The target was an autotransporter outer membrane beta-barrel domain-containing protein from Shewanella, possibly a single domain of it.

Target sequence: MALLIPSITLSSGLELTNALAVVSDLNVSNNVSTSERLDVVSSPGDGDAVNEHYQIVTTSHGGKNASFMVSVFMNEQAFNDGKPPIEQLKEGRSTKVFSVNLLADEYKELEARTAAYSHLVKQTGFIDSVSIETLSV

Starting nanobody, numbered sequentially along the chain: QVQLQESGGGLVQAGGSLRLSCAASGSTISDYHNTWYRQAPGKQREWVATMFLSGSTHYASSVEGRFTLSRDNAKNTVYLQMNSLKPEDTAVYYCNLNHLPEHYWGQGTQVTVSS

Folding the sequences together gives this model.
């Protein structure tokens, strides 16, 4: 999977048409913990009364996140031919690191790579991009 | 439920032409990027052409100048016009609609180009 971008201007001022953006250096951190306990919970009863009963209470804490960088290739053919990327996207002089909360409702049913691309297409400069399948996935 | 139905495949001699159709139901085709892929036996699926939401079209170098995408919004259908066909164009052609995270695939249509 990659993004086909009709037009992009790189930080160097280089303009590309039909560039290919690839999510690189994808790291997933999963620190979610789940616990269950038998607990007494309250529910509304008759009038002002409350009912108490036992149930299994499940709690979860921690986070699940992905971080990634983006490598830009001259075009789809250059990527398939194994040529190196033109550059990794920068923020100022540093490589830009993107992050995504994999527990967000829009991402929690997605594989991490798909969530990364779904996040990326919302970013400035990528709105007119489209995901394509590439020979190297 | 979004469904894609490809049609227009078949057997054609080299130098001939075919027009593939991809009819969508359950969605409006202009709300998605449309991409065609092809897969020859024993090979990986390869990108052929894409029509962006804007209507701009882009082609793999192997088909540029021979293949043309078009769209008919009234029929909710995308077309791939394939001219000057070569034996190496022989493959199953797949229609795809995507607007991440949504992806939809057709079942494919066979194109066979004889020498």
């Amino acid at each position: 999977m990659a993004l086909l971008i009709p037009s992009i201007t790189l930080s160097s001022g280089l303009e590309l048409t039909n560039a290919l953006a690839v999510v690189s250096d994808l790291n997933v951190s999963n620190n979610v913990s789940t616990s269950e306990r038998l607990d007494v919970v309250s529910s509304p009863g008759d009038g002002d009364a409350v009912n108490e009963h036992y149930q299994i209470v499940t709690t979860s804490h921690g986070g699940k996140n992905a971080s990634f960088m983006v490598s830009v290739f001259m075009n789809e053919q250059a990527f398939n031919d194994g040529k190196p990327p033109i550059e990794q996207l920068k923020e100022g002089r540093s490589t830009k690191v993107f992050s995504v909360n994999l527990l967000a409702d829009e991402y929690k049913e997605l594989e991490a790579r798909t969530a990364a691309y779904s996040h990326l297409v919302k970013q400035t400069g990528f709105i007119d991009s489209v995901s394509i399948e590439t020979l190297s996935v | 439920q979004v469904q894609l139905q490809e049609s227009g495949g078949g057997l054609v001699q080299a130098g001939g032409s075919l027009r593939l159709s991809c009819a969508a139901s359950g969605s409006t085709i202009s709300d998605y990027h449309n991409t065609w892929y092809r897969q020859a036996p024993g090979k990986q699926r390869e990108w052929v052409a894409t029509m962006f939401l804007s209507g701009s079209t882009h082609y793999a170098s192997s088909v540029e100048g021979r293949f043309t995408l078009s769209r008919d919004n009234a029929k909710n259908t995308v077309y791939l016009q394939m001219n000057s066909l070569k034996p190496e164009d022989t493959a199953v052609y797949y229609c795809n609609l995507n607007h991440l995270p949504e992806h939809y695939w057709g079942q494919g249509t066979q194109v066979t180009v004889s020498s």

All structures and effects on binding described here came from computation rather than experiment.

## Design 1: position 33

The nanobody carrying His33 to Leu in CDR1 was predicted to bind far more weakly than the starting design, which remained the parent sequence. His33 had hydrogen-bonded to the backbone of target Ser129 while resting against Val130. Leucine cannot form that bond, which may explain why the variant could not be placed reliably on the target.

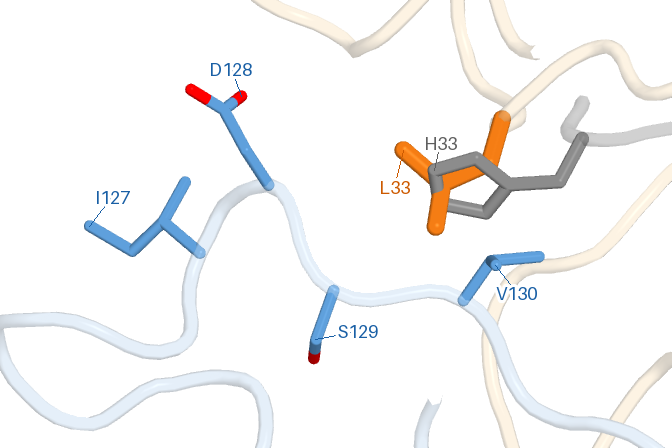
His33 to Leu near target Ser129 and Val130, with the old side chain in gray, the new one in orange and target residues in blue. In every panel, a dashed line is a polar contact in that particular model; only those that persist from model to model count as bonds in the text.

## Design 2: position 98

When Asn98 in CDR3 was mutated to Met, predicted binding fell sharply, and the mutation was discarded. The asparagine had lain against target Val130 and hydrogen-bonded to Ser131. No dependable binding mode emerged for methionine, whose longer, largely nonpolar side chain was probably a poor substitute for a compact amide.

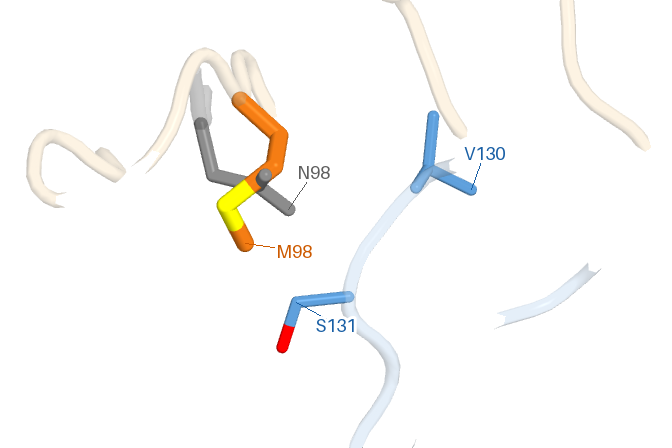
Asn98 to Met beside target Val130 and Ser131.

## Design 3: position 52

Judged against the parent sequence, Phe52 to Gln in CDR2 left predicted binding about the same and was not adopted. The ring had contacted target Leu4, Pro6, Asp128, Ser129 and Val130, whereas glutamine made a hydrogen bond to the Asp128 backbone. Elsewhere, binder Trp47 gained a backbone hydrogen bond with target Glu76, while binder Arg45 lost its salt bridge to Glu133. The gains and losses apparently balanced.

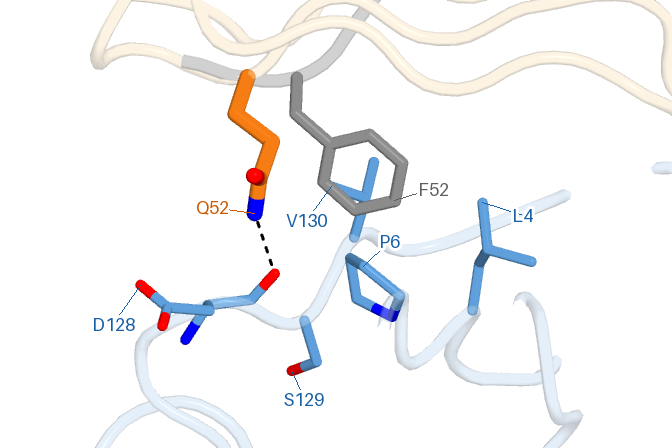
Phe52 to Gln among target Leu4, Pro6 and Asp128 to Val130.

## Design 4: positions 50, 98 and 100

A design combining Thr50 to Phe, Asn98 to Ala and Leu100 to Ser fell far short of the parent sequence in predicted binding and was dropped. Thr50 in CDR2 had only grazed target Leu4, Val130 and Ile132, and Leu100 in CDR3 had met Ser131 and the helical residues Tyr117, Ser118 and Val121. The variant's placement was uncertain. Crowding at 50, loss of the Asn98 hydrogen bond and reduced packing at 100 could each have contributed.

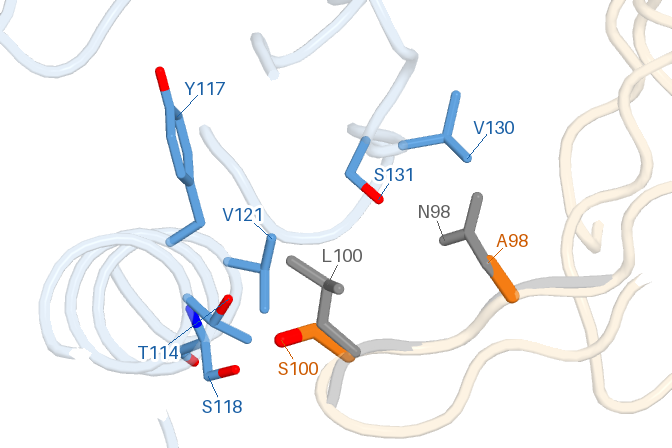
Leu100 to Ser and Asn98 to Ala, overlaid on the parent pose near target Tyr117, Val121, Val130 and Ser131.

## Design 5: position 35

With Thr35 in CDR1 changed to Ala, the nanobody was expected to bind less strongly, so threonine stayed. It had only brushed target Ile132, and the variant gave no trustworthy pose. So slight a contact hardly explained the loss, although a smaller side chain may have left the interface underfilled.

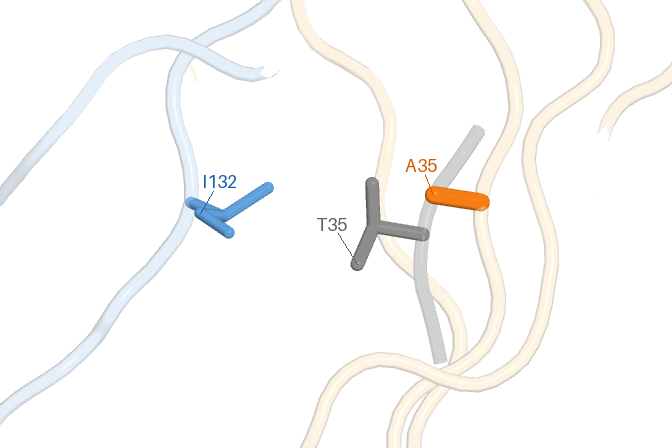
Thr35 to Ala near target Ile132.

## Design 6: position 100

Leu100 to Ile conferred essentially no change in predicted binding, and the parent sequence stood. Isoleucine preserved the contacts with target Tyr117, Ser118, Val121 and Ser131 and also reached Met1. In the binder framework, Tyr37 exchanged its interactions with target Glu133 for contact with Ile132. The helix surface seemed to accept either branched hydrophobic side chain.

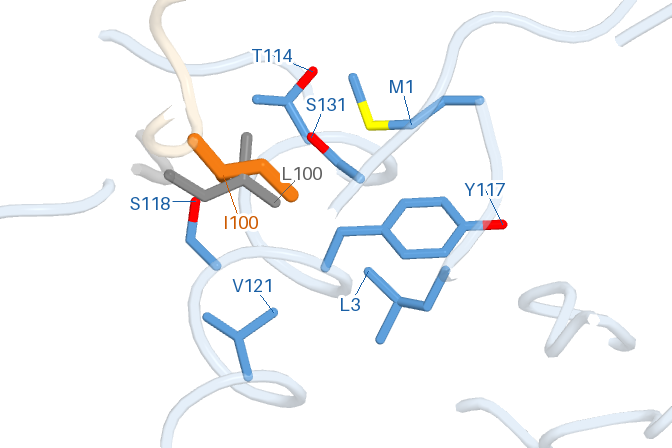
Leu100 to Ile beside target Met1, Tyr117, Ser118, Val121 and Ser131.

## Design 7: position 101

The variant bearing Pro101 to Lys in CDR3 was computed to bind much more weakly than the parent sequence and was set aside. Proline had rested on target Leu110, but the lysine variant had no convincing docked arrangement. A positive charge may have been unwelcome beside that hydrophobic residue.

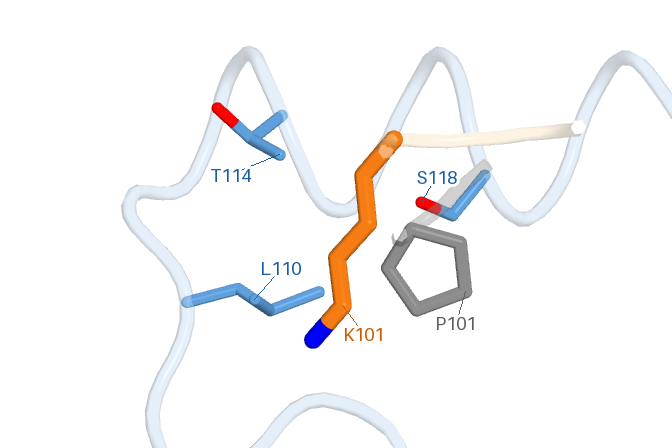
Pro101 to Lys near target Leu110, Thr114 and Ser118.

## Design 8: positions 33, 58 and 100

Mutating His33 to Met, His58 to Gln and Leu100 to Tyr together greatly weakened predicted binding, and none was kept. His58 in CDR2 had touched target Pro6 and hydrogen-bonded to Asn18. The complex could not be modelled with confidence. Losing the His33 bond to target Ser129 may have sufficed, given Design 1, but the replacement of His58 or a bulky tyrosine against the helix could also have mattered.

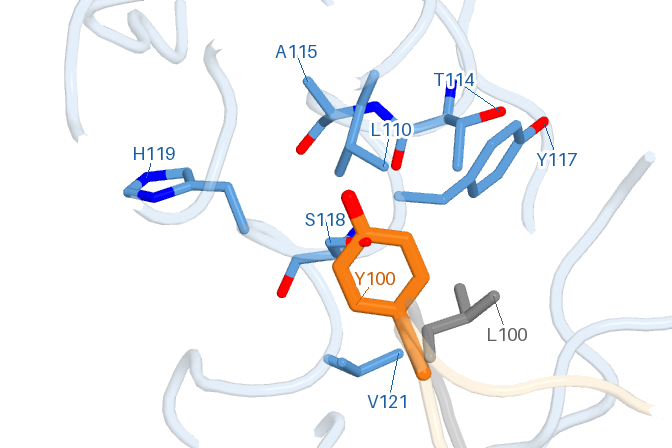
Leu100 to Tyr, overlaid on the parent pose near target Thr114, Tyr117, Ser118 and Val121.

## Design 9: position 54

Relative to the parent sequence, Ser54 to Lys in CDR2 improved predicted binding, and this design became the new parent. Serine had made no persistent contact, whereas lysine lay against target Asp128 and formed a salt bridge. Its length and charge suited this acidic loop residue, apparently outweighing the contacts that binder Phe52 lost with Asp128 and Ser129. Binder His58 also moved from target Pro6 to Leu4.

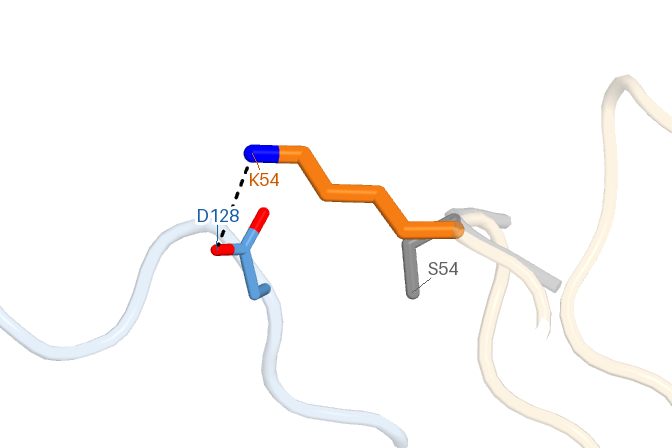
Ser54 to Lys beside target Asp128.

## Design 10: positions 29, 54 and 58

The nanobody carrying Ile29 to Val, Lys54 to Ser and His58 to Phe underperformed the new parent sequence in predicted binding and was not retained. Position 29 in CDR1 had no stable target contact with either residue. Phe58 still touched target Leu4 and Asn18 but could not hydrogen-bond to the latter, and Ser54 gave up the Asp128 salt bridge. Undoing the previous gain probably accounted for at least part of the decline.

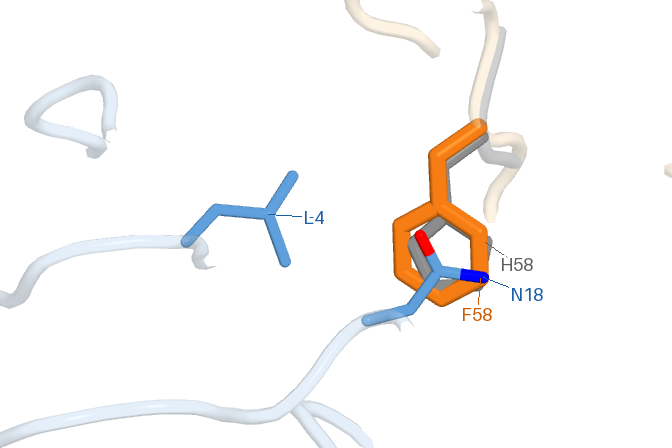
His58 to Phe beside target Leu4 and Asn18.

## Design 11: positions 50, 54 and 100

When Thr50 to Gly, Lys54 to Tyr and Leu100 to Ile were combined, the expected binding was weaker, leaving the parent sequence unchanged. Gly50 lost contact with target Leu4, and Tyr54 traded the Asp128 salt bridge for packing against Ile127. Ile100 kept the contacts of leucine. The nanobody also shifted, gaining a hydrogen bond from its Ser56 to target Asp128 but losing those from His33 and Tyr37 to the target backbone. Since Ile100 alone had been neutral, the other mutations were the likelier causes.

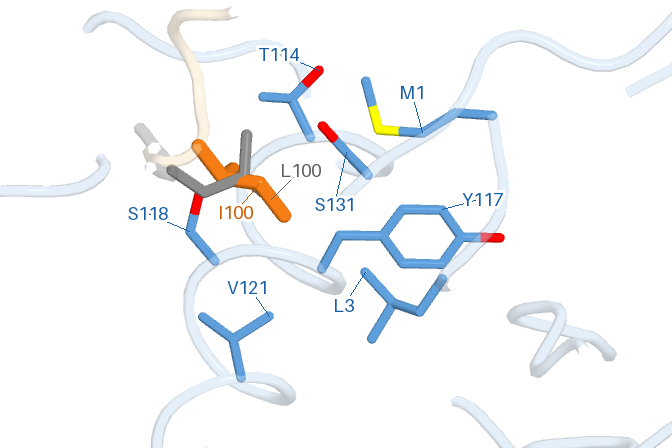
Leu100 to Ile near target Tyr117, Ser118 and Ser131.

## Design 12: positions 52, 58 and 98

Compared with the parent sequence, Phe52 to His, His58 to Tyr and Asn98 to Arg together diminished predicted binding and were rejected. His52 hydrogen-bonded to the target Asp128 backbone but left Leu4 and Pro6. Tyr58 contacted those residues and lost Asn18. Arg98 formed a salt bridge with target Glu133 while giving up the Ser131 hydrogen bond, and binder His33 lost its bond to Ser129. The new polar interactions apparently did not compensate, though no single mutation could be blamed.

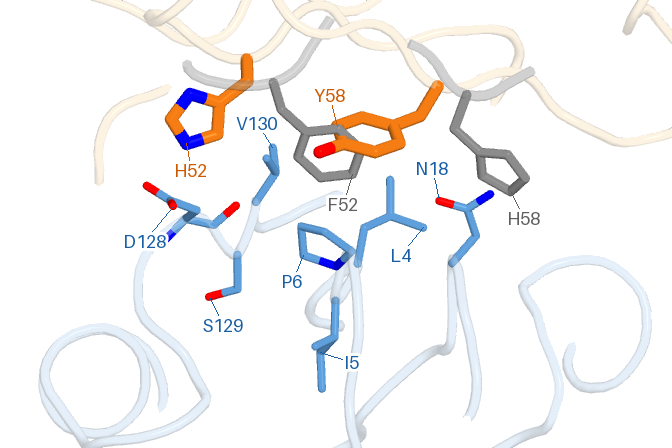
Phe52 to His and His58 to Tyr near target Leu4, Pro6, Asn18 and Asp128.

## Design 13: position 52

The design with Phe52 to Trp was predicted to bind less well than the parent sequence, so phenylalanine remained. Tryptophan kept the packing against target Leu4, Pro6 and Val130 and added a hydrogen bond to the Asp128 backbone. These contacts did not explain the decline; the larger ring may simply have fitted less comfortably.

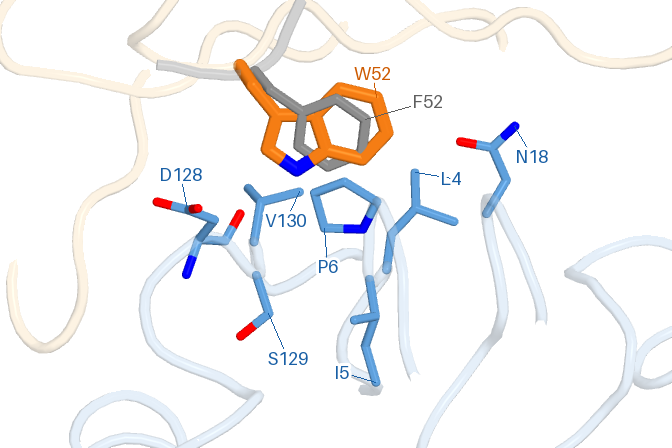
Phe52 to Trp among target Leu4, Pro6, Asp128 and Val130.

## Design 14: position 33

Changing His33 to Ile weakened predicted binding severely, and histidine was retained. As with leucine and methionine here, no reliable pose was found. Isoleucine could in principle pack against target Val130, but it offers no side-chain partner for the Ser129 backbone, again suggesting that hydrophobicity alone was insufficient.

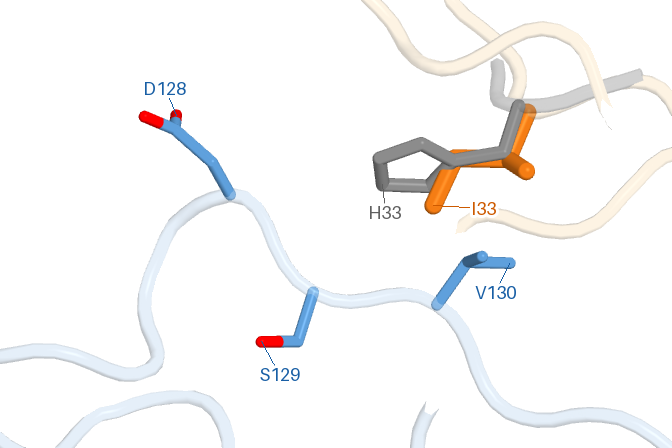
His33 to Ile, overlaid on the parent pose beside target Asp128, Ser129 and Val130.

## Design 15: position 35

Judged against the parent sequence, Thr35 to Leu conferred a large gain in predicted binding and was carried forward. Threonine had no lasting target contact in that parent, whereas leucine reached target Val130. Binder Asn98 also gained a hydrogen bond to the Ser131 backbone. Together with the loss seen for alanine, this suggested a space beside the target strand that a larger hydrophobic side chain filled well.

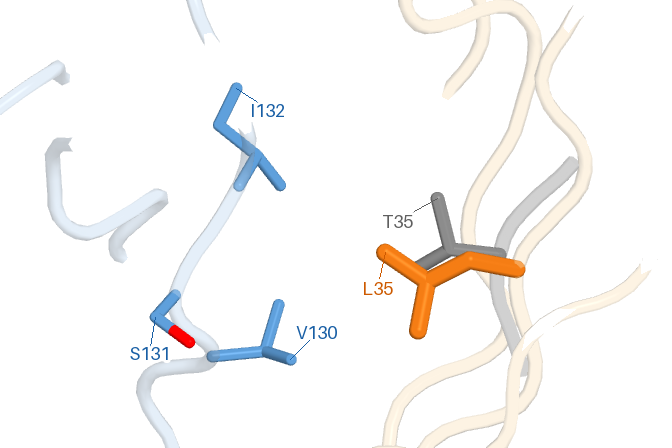
Thr35 to Leu beside target Val130, Ser131 and Ile132.

## Design 16: positions 58, 101 and 103

The nanobody carrying His58 to Tyr, Pro101 to Tyr and His103 to Gln outperformed the parent sequence in predicted binding, and all were kept. Tyr58 still touched target Leu4 and Asn18, without the hydrogen bond. Gln103 in CDR3 only skimmed target Ser131, where histidine had made no consistent contact. Tyr101 exchanged proline's contact with target Leu110 for a broad surface spanning Met1, Thr114, Tyr117, Ser118 and Ser131, taking over part of the footprint of binder Leu100. Binder Gln44 also gained a hydrogen bond to the target Thr134 backbone. The aromatic packing at 101 was a plausible source of the gain, but was never tested alone.

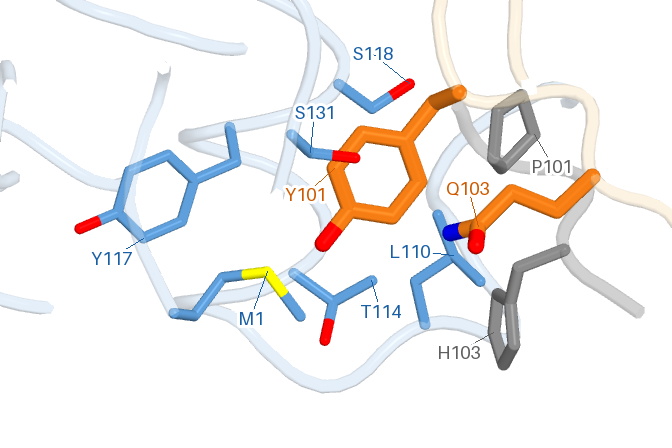
Pro101 to Tyr and His103 to Gln near target Met1, Thr114, Tyr117, Ser118 and Ser131.

## What the predictions favored

Design 16 was the best overall, with a confidently modelled interface and far stronger predicted binding than the start. It carried Leu35, Lys54, Tyr58, Tyr101 and Gln103.

Final sequence: QVQLQESGGGLVQAGGSLRLSCAASGSTISDYHNLWYRQAPGKQREWVATMFLKGSTYYASSVEGRFTLSRDNAKNTVYLQMNSLKPEDTAVYYCNLNHLYEQYWGQGTQVTVSS

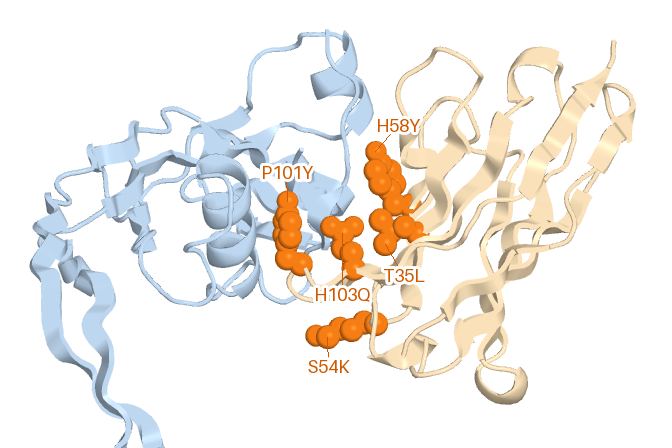
The final complex, with the target in pale blue, the binder in pale orange and the mutated side chains as orange spheres.

The predictions favored a binder that combined hydrogen bonding and hydrophobic packing along target Asp128 to Glu133. Binder His33 bonded to the Ser129 backbone, Asn98 bonded to Ser131, and Leu35 supplied nonpolar bulk against Val130. Positive charges flanked this stretch, with Lys54 paired to target Asp128 and Arg45 to Glu133. The framework residues Tyr37 and Trp47, never mutated, contacted target Glu133 and the Leu4 and Ile132 patch, respectively.

Against the target helix, the predictions supported leucine or isoleucine at binder position 100 and, less certainly, tyrosine at 101. Position 52 accepted phenylalanine or glutamine, and the Asn18 hydrogen bond from position 58 appeared dispensable. The changes to avoid were aliphatic residues at 33, methionine at 98, alanine at 35, tryptophan at 52 and lysine at 101.